# Side-chain replacements in a minibinder against human mitochondrial peptide deformylase

Target, human mitochondrial peptide deformylase: EGPALRRSYWRHLRRLVLGPPEPPFSHVCQVGDPVLRGVAAPVERAQLGGPELQRLTQRLVQVMRRRRCVGLSAPQLGVPRQVLALELPEALCRECPPRQRALRQMEPFPLRVFVNPSLRVLDSRLVTFPEGCESVAGFLACVPRFQAVQISGLDPNGEQVVWQASGWAARIIQHEMDHLQGCLFIDKMDSRTFTNVYWMKVND

Starting binder: SIRRFFMFIRRKFPLSPEQRRKLEELQRRLEEKAASDSEEAKAIRAKVRAVQRFYMRHGFRSVDELIEELESLL

Predicted structure:
């Protein structure tokens, strides 16, 4: 038996001794988990710059990078607070065909973390592209999003931050802001386009 | 391989007769260009793999958009 069987056995033993893991999780909560449908509460001023928020932020970034996703929100790690992380590394952009990068207006941007964010629509034209979500693993669907938005809020140290974004970044921002309101992309999708990307493997 | 990806496309999408003809011709031309150890053939294979990875991660809005992307590799 391989390492996967040993890991499963040790995970089982850990749960018997320590109980289930506590948030923030090192895994992404899946659709059906009630935490994804609640409205996230603001982070309190006293916690800005503090160790609990720093731990949450570090875990968000670690999980986002390990999953190679470009946005992640605290509810997806089991923490019902208004914190999100966004990042589109150059390397992930370069994996995309140039025509698709241009069509979707994909431009790299460095790690950005927002605490207690708010959103303002800058350009209300709707642009539709497929989206996926680590909380609805294996599925994609077309979702209309506004072409440009402004996100504003605090960084983890409590300093004010503002970002005006368009195109793909605006899409990522709107997707992550929805998580803080208990909204998933399946609430806004064209349901006829909802697809399990592995459906043919199931029929094998 | 290019053959397996095109088989996947034909099973994934309900296709019109025109779309089927386009995909058959695209497959033939891409396989022909990819059929050697030349740097050009290696580049074609890499580009097709990139389109396949992009589909799996991001999807396309329609089979026509996918066809257009594959046509751009020729």
């Amino acid at each position: 038996e391989g390492p996967a069987l040993r890991r499963s056995y040790w995970r089982h033993l850990r749960r018997l001794v320590l109980g289930p893991p506590e948030p923030p999780f090192s895994h992404v909560c899946q659709v059906g988990d009630p935490v994804l449908r609640g409205v996230a509460a603001p982070v309190e001023r006293a916690q800005l710059g503090g160790p609990e928020l720093q731990r949450l932020t570090q875990r968000l970034v670690q999980v986002m990078r390990r999953r190679r996703c470009v946005g992640l929100s605290a509810p997806q790690l089991g923490v019902p607070r208004q914190v999100l992380a966004l990042e589109l590394p150059e390397a992930l952009c370069r994996e995309c065909p140039p025509r698709q990068r241009a069509l979707r207006q994909m431009e790299p941007f460095p790690l950005r973390v927002f605490v207690n964010p708010s959103l303002r629509v800058l350009d209300s034209r709707l642009v539709t592209f497929p989206e996926g979500c680590e909380s609805v693993a294996g599925f994609l669907a077309c979702v209309p999003r506004f072409q440009a938005v402004q996100i504003s809020g605090l960084d983890p140290n409590g300093e004010q931050v503002v970002w005006q974004a368009s195109g793909w970044a605006a899409r990522i921002i709107q997707h992550e802001m929805d998580h803080l309101q208990g909204c998933l992309f399946i609430d806004k999708m064209d349901s006829r386009t909802f697809t399990n990307v592995y459906w043919m493997k199931v029929n094998d | 391989s290019i053959r397996r990806f095109f088989m996947f496309i034909r099973r994934k999408f309900p296709l019109s007769p025109e779309q089927r003809r386009k995909l058959e011709e695209l497959q033939r031309r891409l396989e022909e260009k990819a059929a050697s150890d030349s740097e050009e053939a290696k580049a074609i294979r890499a580009k097709v793999r990139a389109v396949q990875r992009f589909y799996m991660r991001h999807g396309f809005r329609s089979v026509d958009e996918l066809i257009e992307e594959l046509e751009s590799l020729l």

Every structure and every effect on binding described here came from computation, not from experiment.

## The binder's connecting loop and flanking helices

Versus the starting design, the first reference, K12T/G59E/R61V was predicted to bind far worse. Binder K12 had rested on target W199, the G59 backbone had hydrogen-bonded to target R104, and R61 had contacted target T128, F129 and P130. The variant could not be placed reliably on the target, so its contacts offered no explanation.

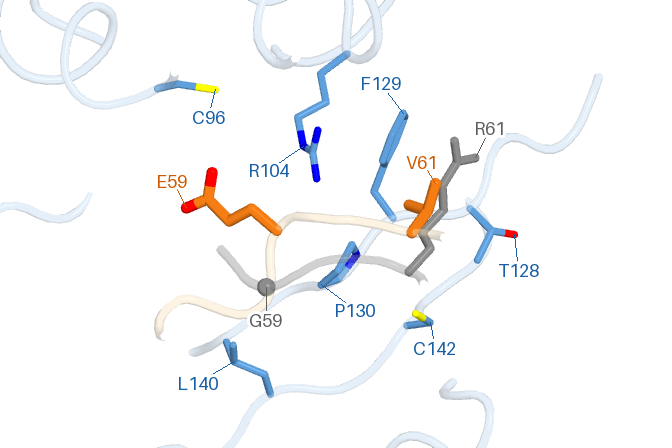
R61V and G59E near target R104, T128, F129 and P130, with old side chains gray, new ones orange and target residues blue. In every panel, a dashed line is a polar contact in that particular model; the text follows the consensus of the predictions, so the two can differ.

With A50Q/E65D, predicted binding improved, and this variant became the reference. In binder helix 3, A50 had only grazed target P97, whereas Q50 packed against it and hydrogen-bonded to the target's R94 backbone. In helix 4, D65 traded the glancing contacts of E65 for a salt bridge to target R99 and a hydrogen bond to target Q100.

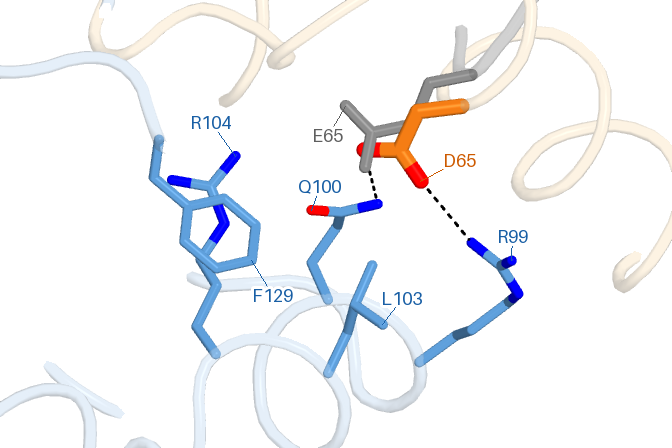
E65D beside target R99, Q100 and L103.

Engineering K12L/R57K/R61Q into the binder made it a far looser predicted partner. L12 still lay on target W199, K57 gained a salt bridge to target E95, and Q61 exchanged packing on target L103 for a hydrogen bond to the T128 backbone. Binder V51 and E69 lost contacts with target P97 and Q100, which may have outweighed the gains.

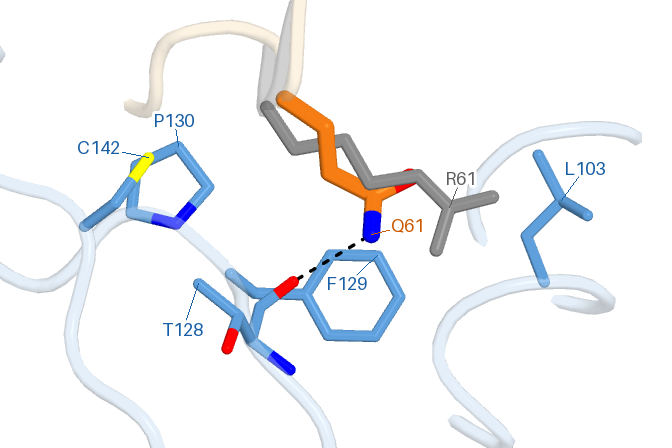
R61Q beside target L103, T128 and F129.

When Q50A was introduced, the modelled complex was weaker. Alanine gave up both the hydrogen bond to the target's R94 backbone and the packing against target P97. This lone reversal showed that Q50 contributed, probably because its long side chain carried an amide within reach of that backbone.

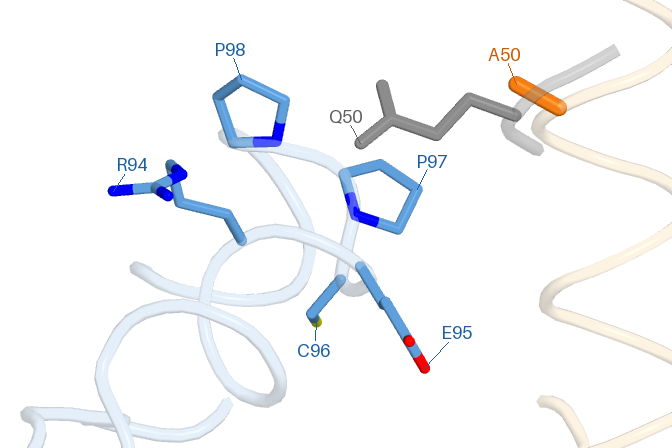
Q50A beside target R94 and P97.

## Around target W199, M200 and R99

With F8M/K12R/H58Y, the binder was expected to bind less avidly. In helix 1, M8 kept the contact with target M200 but lost W199, while R12 stayed on W199 and added a hydrogen bond to target T195. Y58, like histidine, only brushed the target. Binder R61 and E69 also lost contacts, leaving no single clear cause.

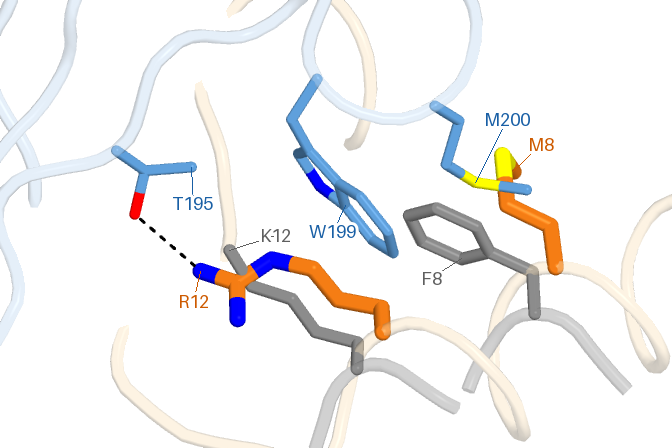
K12R and F8M beside target T195, W199 and M200.

Versus the reference, F8M/M56F/E69T was predicted to bind better, and all three replacements were carried forward. M8 again contacted only target M200. F56 also packed there, where M56 had merely skimmed target V197. T69 lost glutamate's salt bridge to target R99 but still packed against it and hydrogen-bonded to target Q100. Binder K12 and F13 gained contacts around target W199, M200 and D204, so fuller coverage of that patch may have helped.

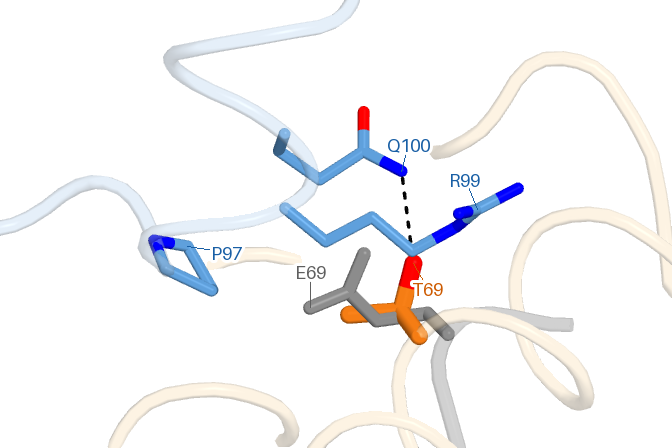
E69T beside target P97, R99 and Q100.

With Y55F/E68D, computed binding improved slightly, giving a new reference. Binder position 55 shed a hydroxyl and still packed against target M200, while position 68 became shorter and kept its salt bridge to target R99. The unchanged contacts did not explain the small gain.

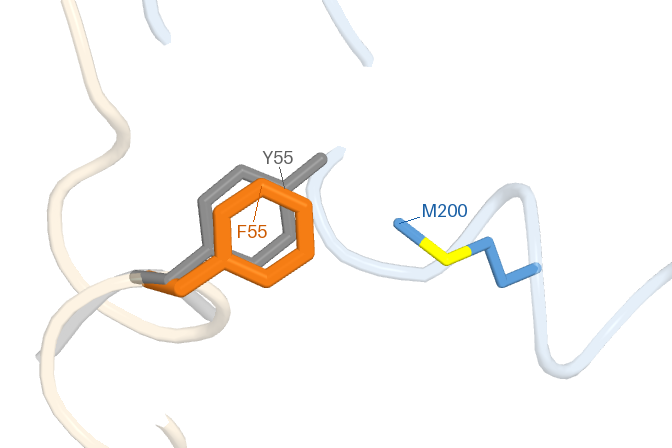
Y55F beside target M200.

Building in K12R/R57K/R61A gave the target a looser predicted partner. R12 retained target W199 but lost lysine's packing on M200 and salt bridge to D204, despite carrying the same charge. K57 behaved like arginine, while the small A61 scarcely reached target F129. The losses at either position 12 or 61 could have been responsible.

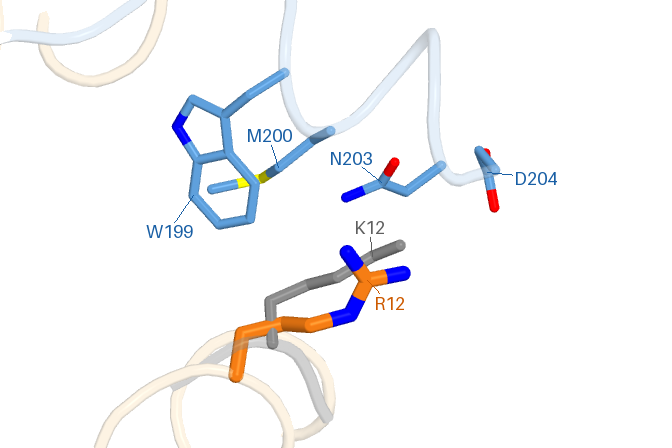
K12R beside target W199, M200 and D204.

When M8L/K12Y was introduced, the modelled complex was about as tight as before, and the reference stayed. L8 packed against target M200 as methionine had. Y12 kept target W199 and lost M200 and D204, but packed against and hydrogen-bonded to target T195, which perhaps compensated.

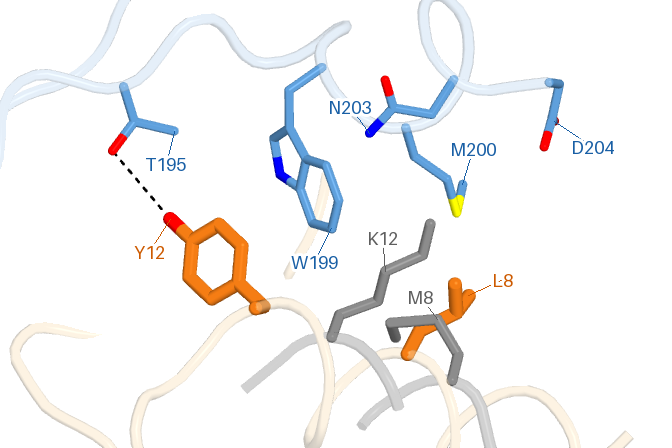
K12Y and M8L beside target T195, W199 and M200.

## Target E95 to R104 and the surface around F129

With F54D, the binder was expected to bind far less avidly. In helix 3, the F54 ring had nestled against target C96, P97, Q100 and R104. No dependable bound structure emerged for the variant, but a short, charged aspartate probably could not replace that broad packing and would be costly to bury.

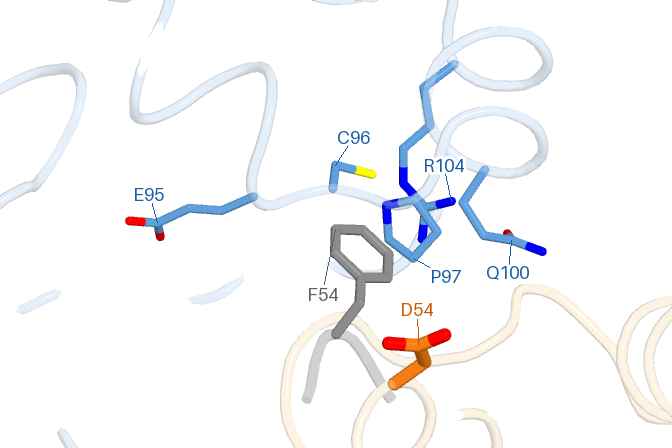
F54D among target C96, P97, Q100 and R104.

Versus the reference, H58Y/R61L was predicted to bind far worse. Y58 formed a hydrogen bond to target E95 that histidine lacked, and L61 packed against target P130 as well as F129. However, binder F60 and T69 lost their packing on target Q100 and R99, suggesting that the local gains came at the expense of the neighbouring fit.

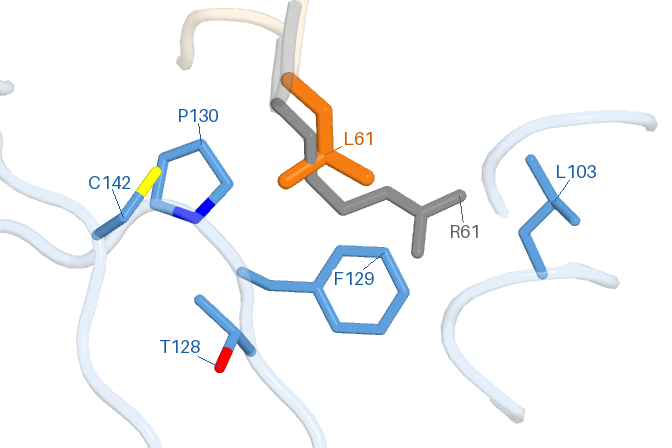
R61L beside target F129 and P130.

With K12R/R57K/R61Q, computed binding weakened greatly. R12 and K57 preserved their predecessors' contacts and Q61 added a hydrogen bond to the target's T128 backbone, although binder F13 left target W199. This variant differed from K12R/R57K/R61A only at position 61, so glutamine seemed even less suitable there than alanine, for reasons the contacts did not reveal.

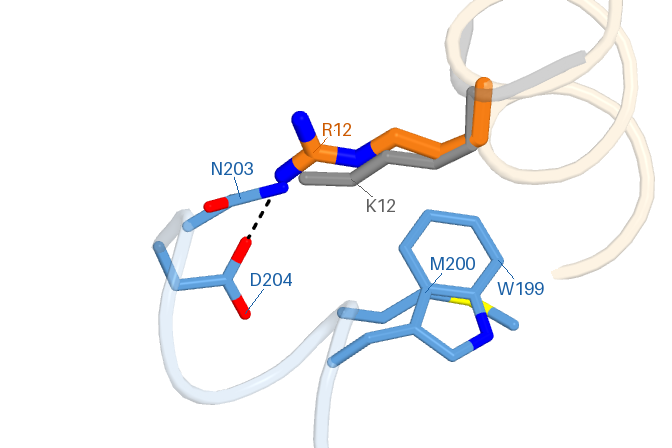
K12R beside target W199, M200 and D204.

Engineering D65S into helix 4 made the binder a slightly tighter predicted partner, and this became the reference. Both side chains hydrogen-bonded to target Q100, and binder T69 now packed against target P97 and Q100. D65 had already lost its salt bridge to target R99, so a small neutral hydroxyl may have supplied the hydrogen bond at a lower cost of shedding water.

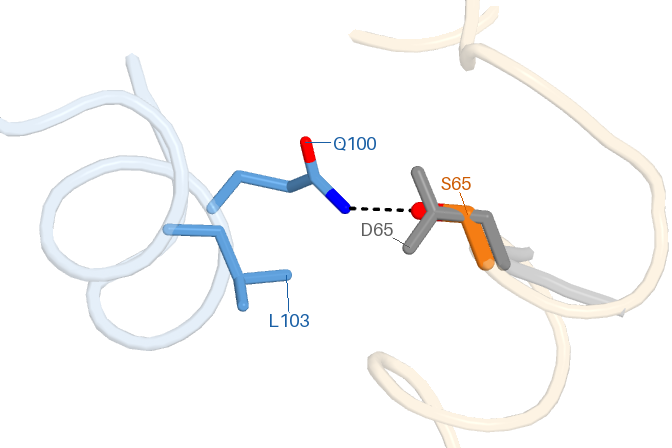
D65S beside target Q100 and L103.

When H58Y/L66V was introduced, the modelled complex was far weaker. Y58 again hydrogen-bonded to target E95, while neither residue at binder position 66 made lasting target contact. Binder F55, G59 and F60 lost their respective contacts with target M200, R104 and Q100. The bulkier tyrosine may have shifted the loop, or valine may have altered the binder's internal packing.

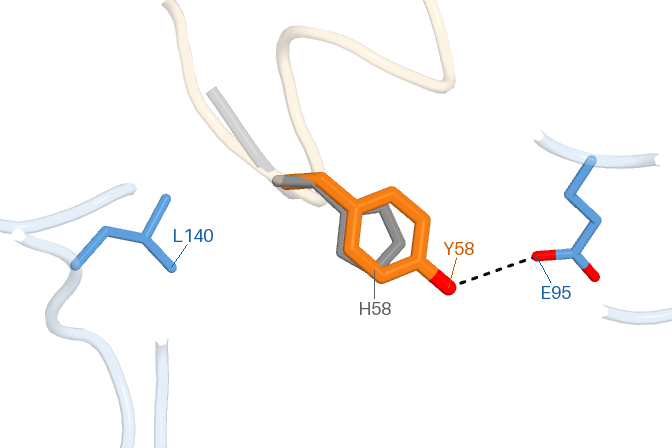
H58Y beside target E95 and L140.

With R57K/D68E, the binder was expected to hold the target less avidly. K57 kept the salt bridge to target E95 and remained near the positive charge of target R68. Binder E68 still paired with target R99 but no longer packed against it, and binder T69 left target P97. Since charges were conserved, a poorer fit was the likelier cause.

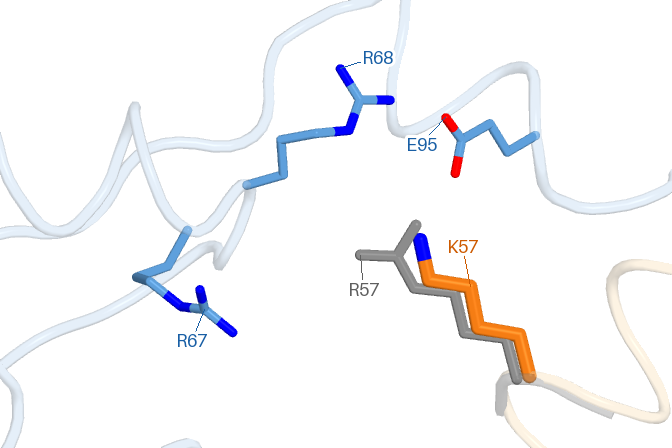
R57K beside target R67, R68 and E95.

## The side chains facing target M200 and R99

Versus the reference, F13M/F56L/S72D was predicted to bind about equally well and was not retained. M13 kept target M200 but lost W199, and L56 hardly reached M200. D72 added a salt bridge to target R99 while binder D68 lost its own, so the added charge seemed mainly to relocate an existing interaction.

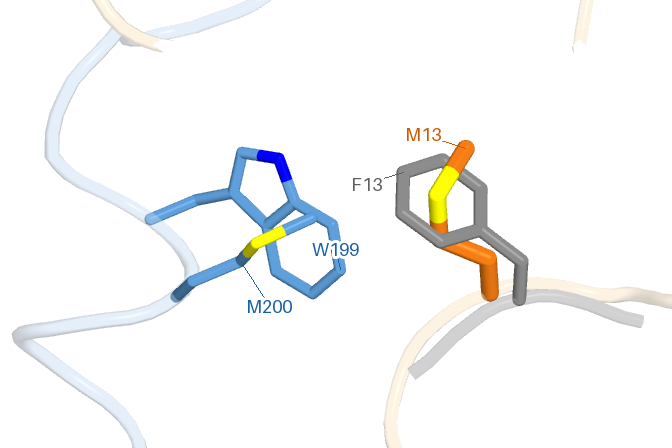
F13M beside target W199 and M200.

With F56M/T69E, computed binding weakened sharply. M56 still packed against target M200. E69 regained its salt bridge to target R99 but lost contact with target P97, while binder D68 lost its bridge to R99 and S72 its packing there. Glutamate may have competed with its neighbours for the same arginine, although its effect could not be separated from the loss of the F56 ring.

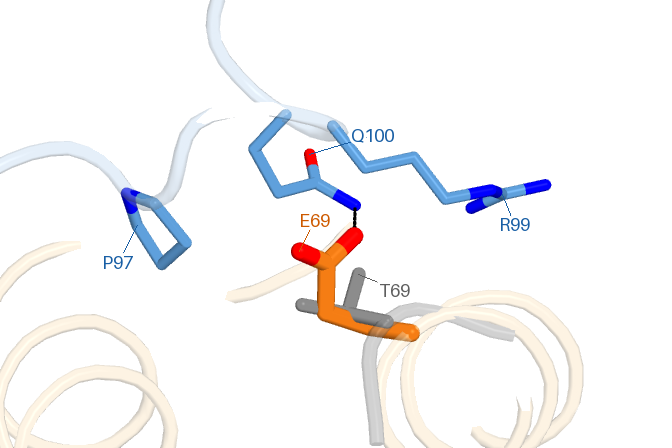
T69E beside target P97, R99 and Q100.

## The whole interface

The best design carried F8M/A50Q/Y55F/M56F/E65S/E68D/E69T. Its interface was modelled with confidence, and it was predicted to bind far better than the starting binder.

Its sequence: SIRRFFMMIRRKFPLSPEQRRKLEELQRRLEEKAASDSEEAKAIRAKVRQVQRFFFRHGFRSVDSLIDTLESLL

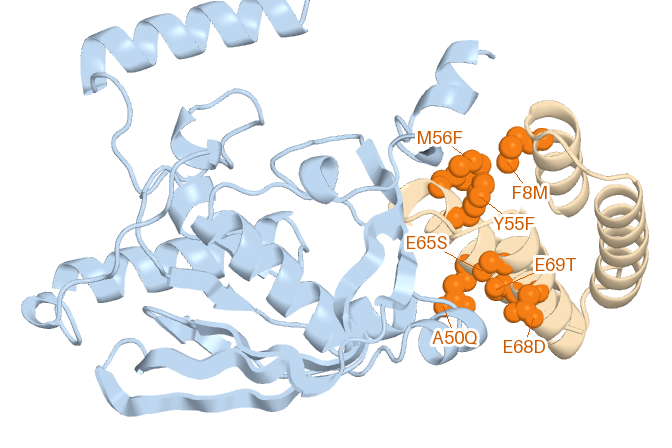
The whole final complex, with the target pale blue, the binder pale orange and side chains that differ from the start as orange spheres.

The predictions favored nonpolar coverage of target W199 and M200, supplied by binder M8, F13, F55 and F56, with K12 also pairing with target D204. This patch tolerated some exchanges for other hydrophobic or aromatic side chains. Around target P97, they favored the aromatic F54 and a glutamine at position 50 that could reach the target's R94 backbone, with V51 packing alongside. Facing target R99 and Q100, they favored short polar side chains: S65, T69 and S72 around the acidic D68.

The predictions argued against aspartate at binder position 54, alanine at 50, and methionine at 56 combined with glutamate at 69. They also favored leaving the binder's R57 to R61 segment intact, with G59 and F60 meeting target R104 and Q100. Every variant that altered this segment fared worse, though each carried several replacements, and a new hydrogen bond or salt bridge did not rescue predicted binding in any of them.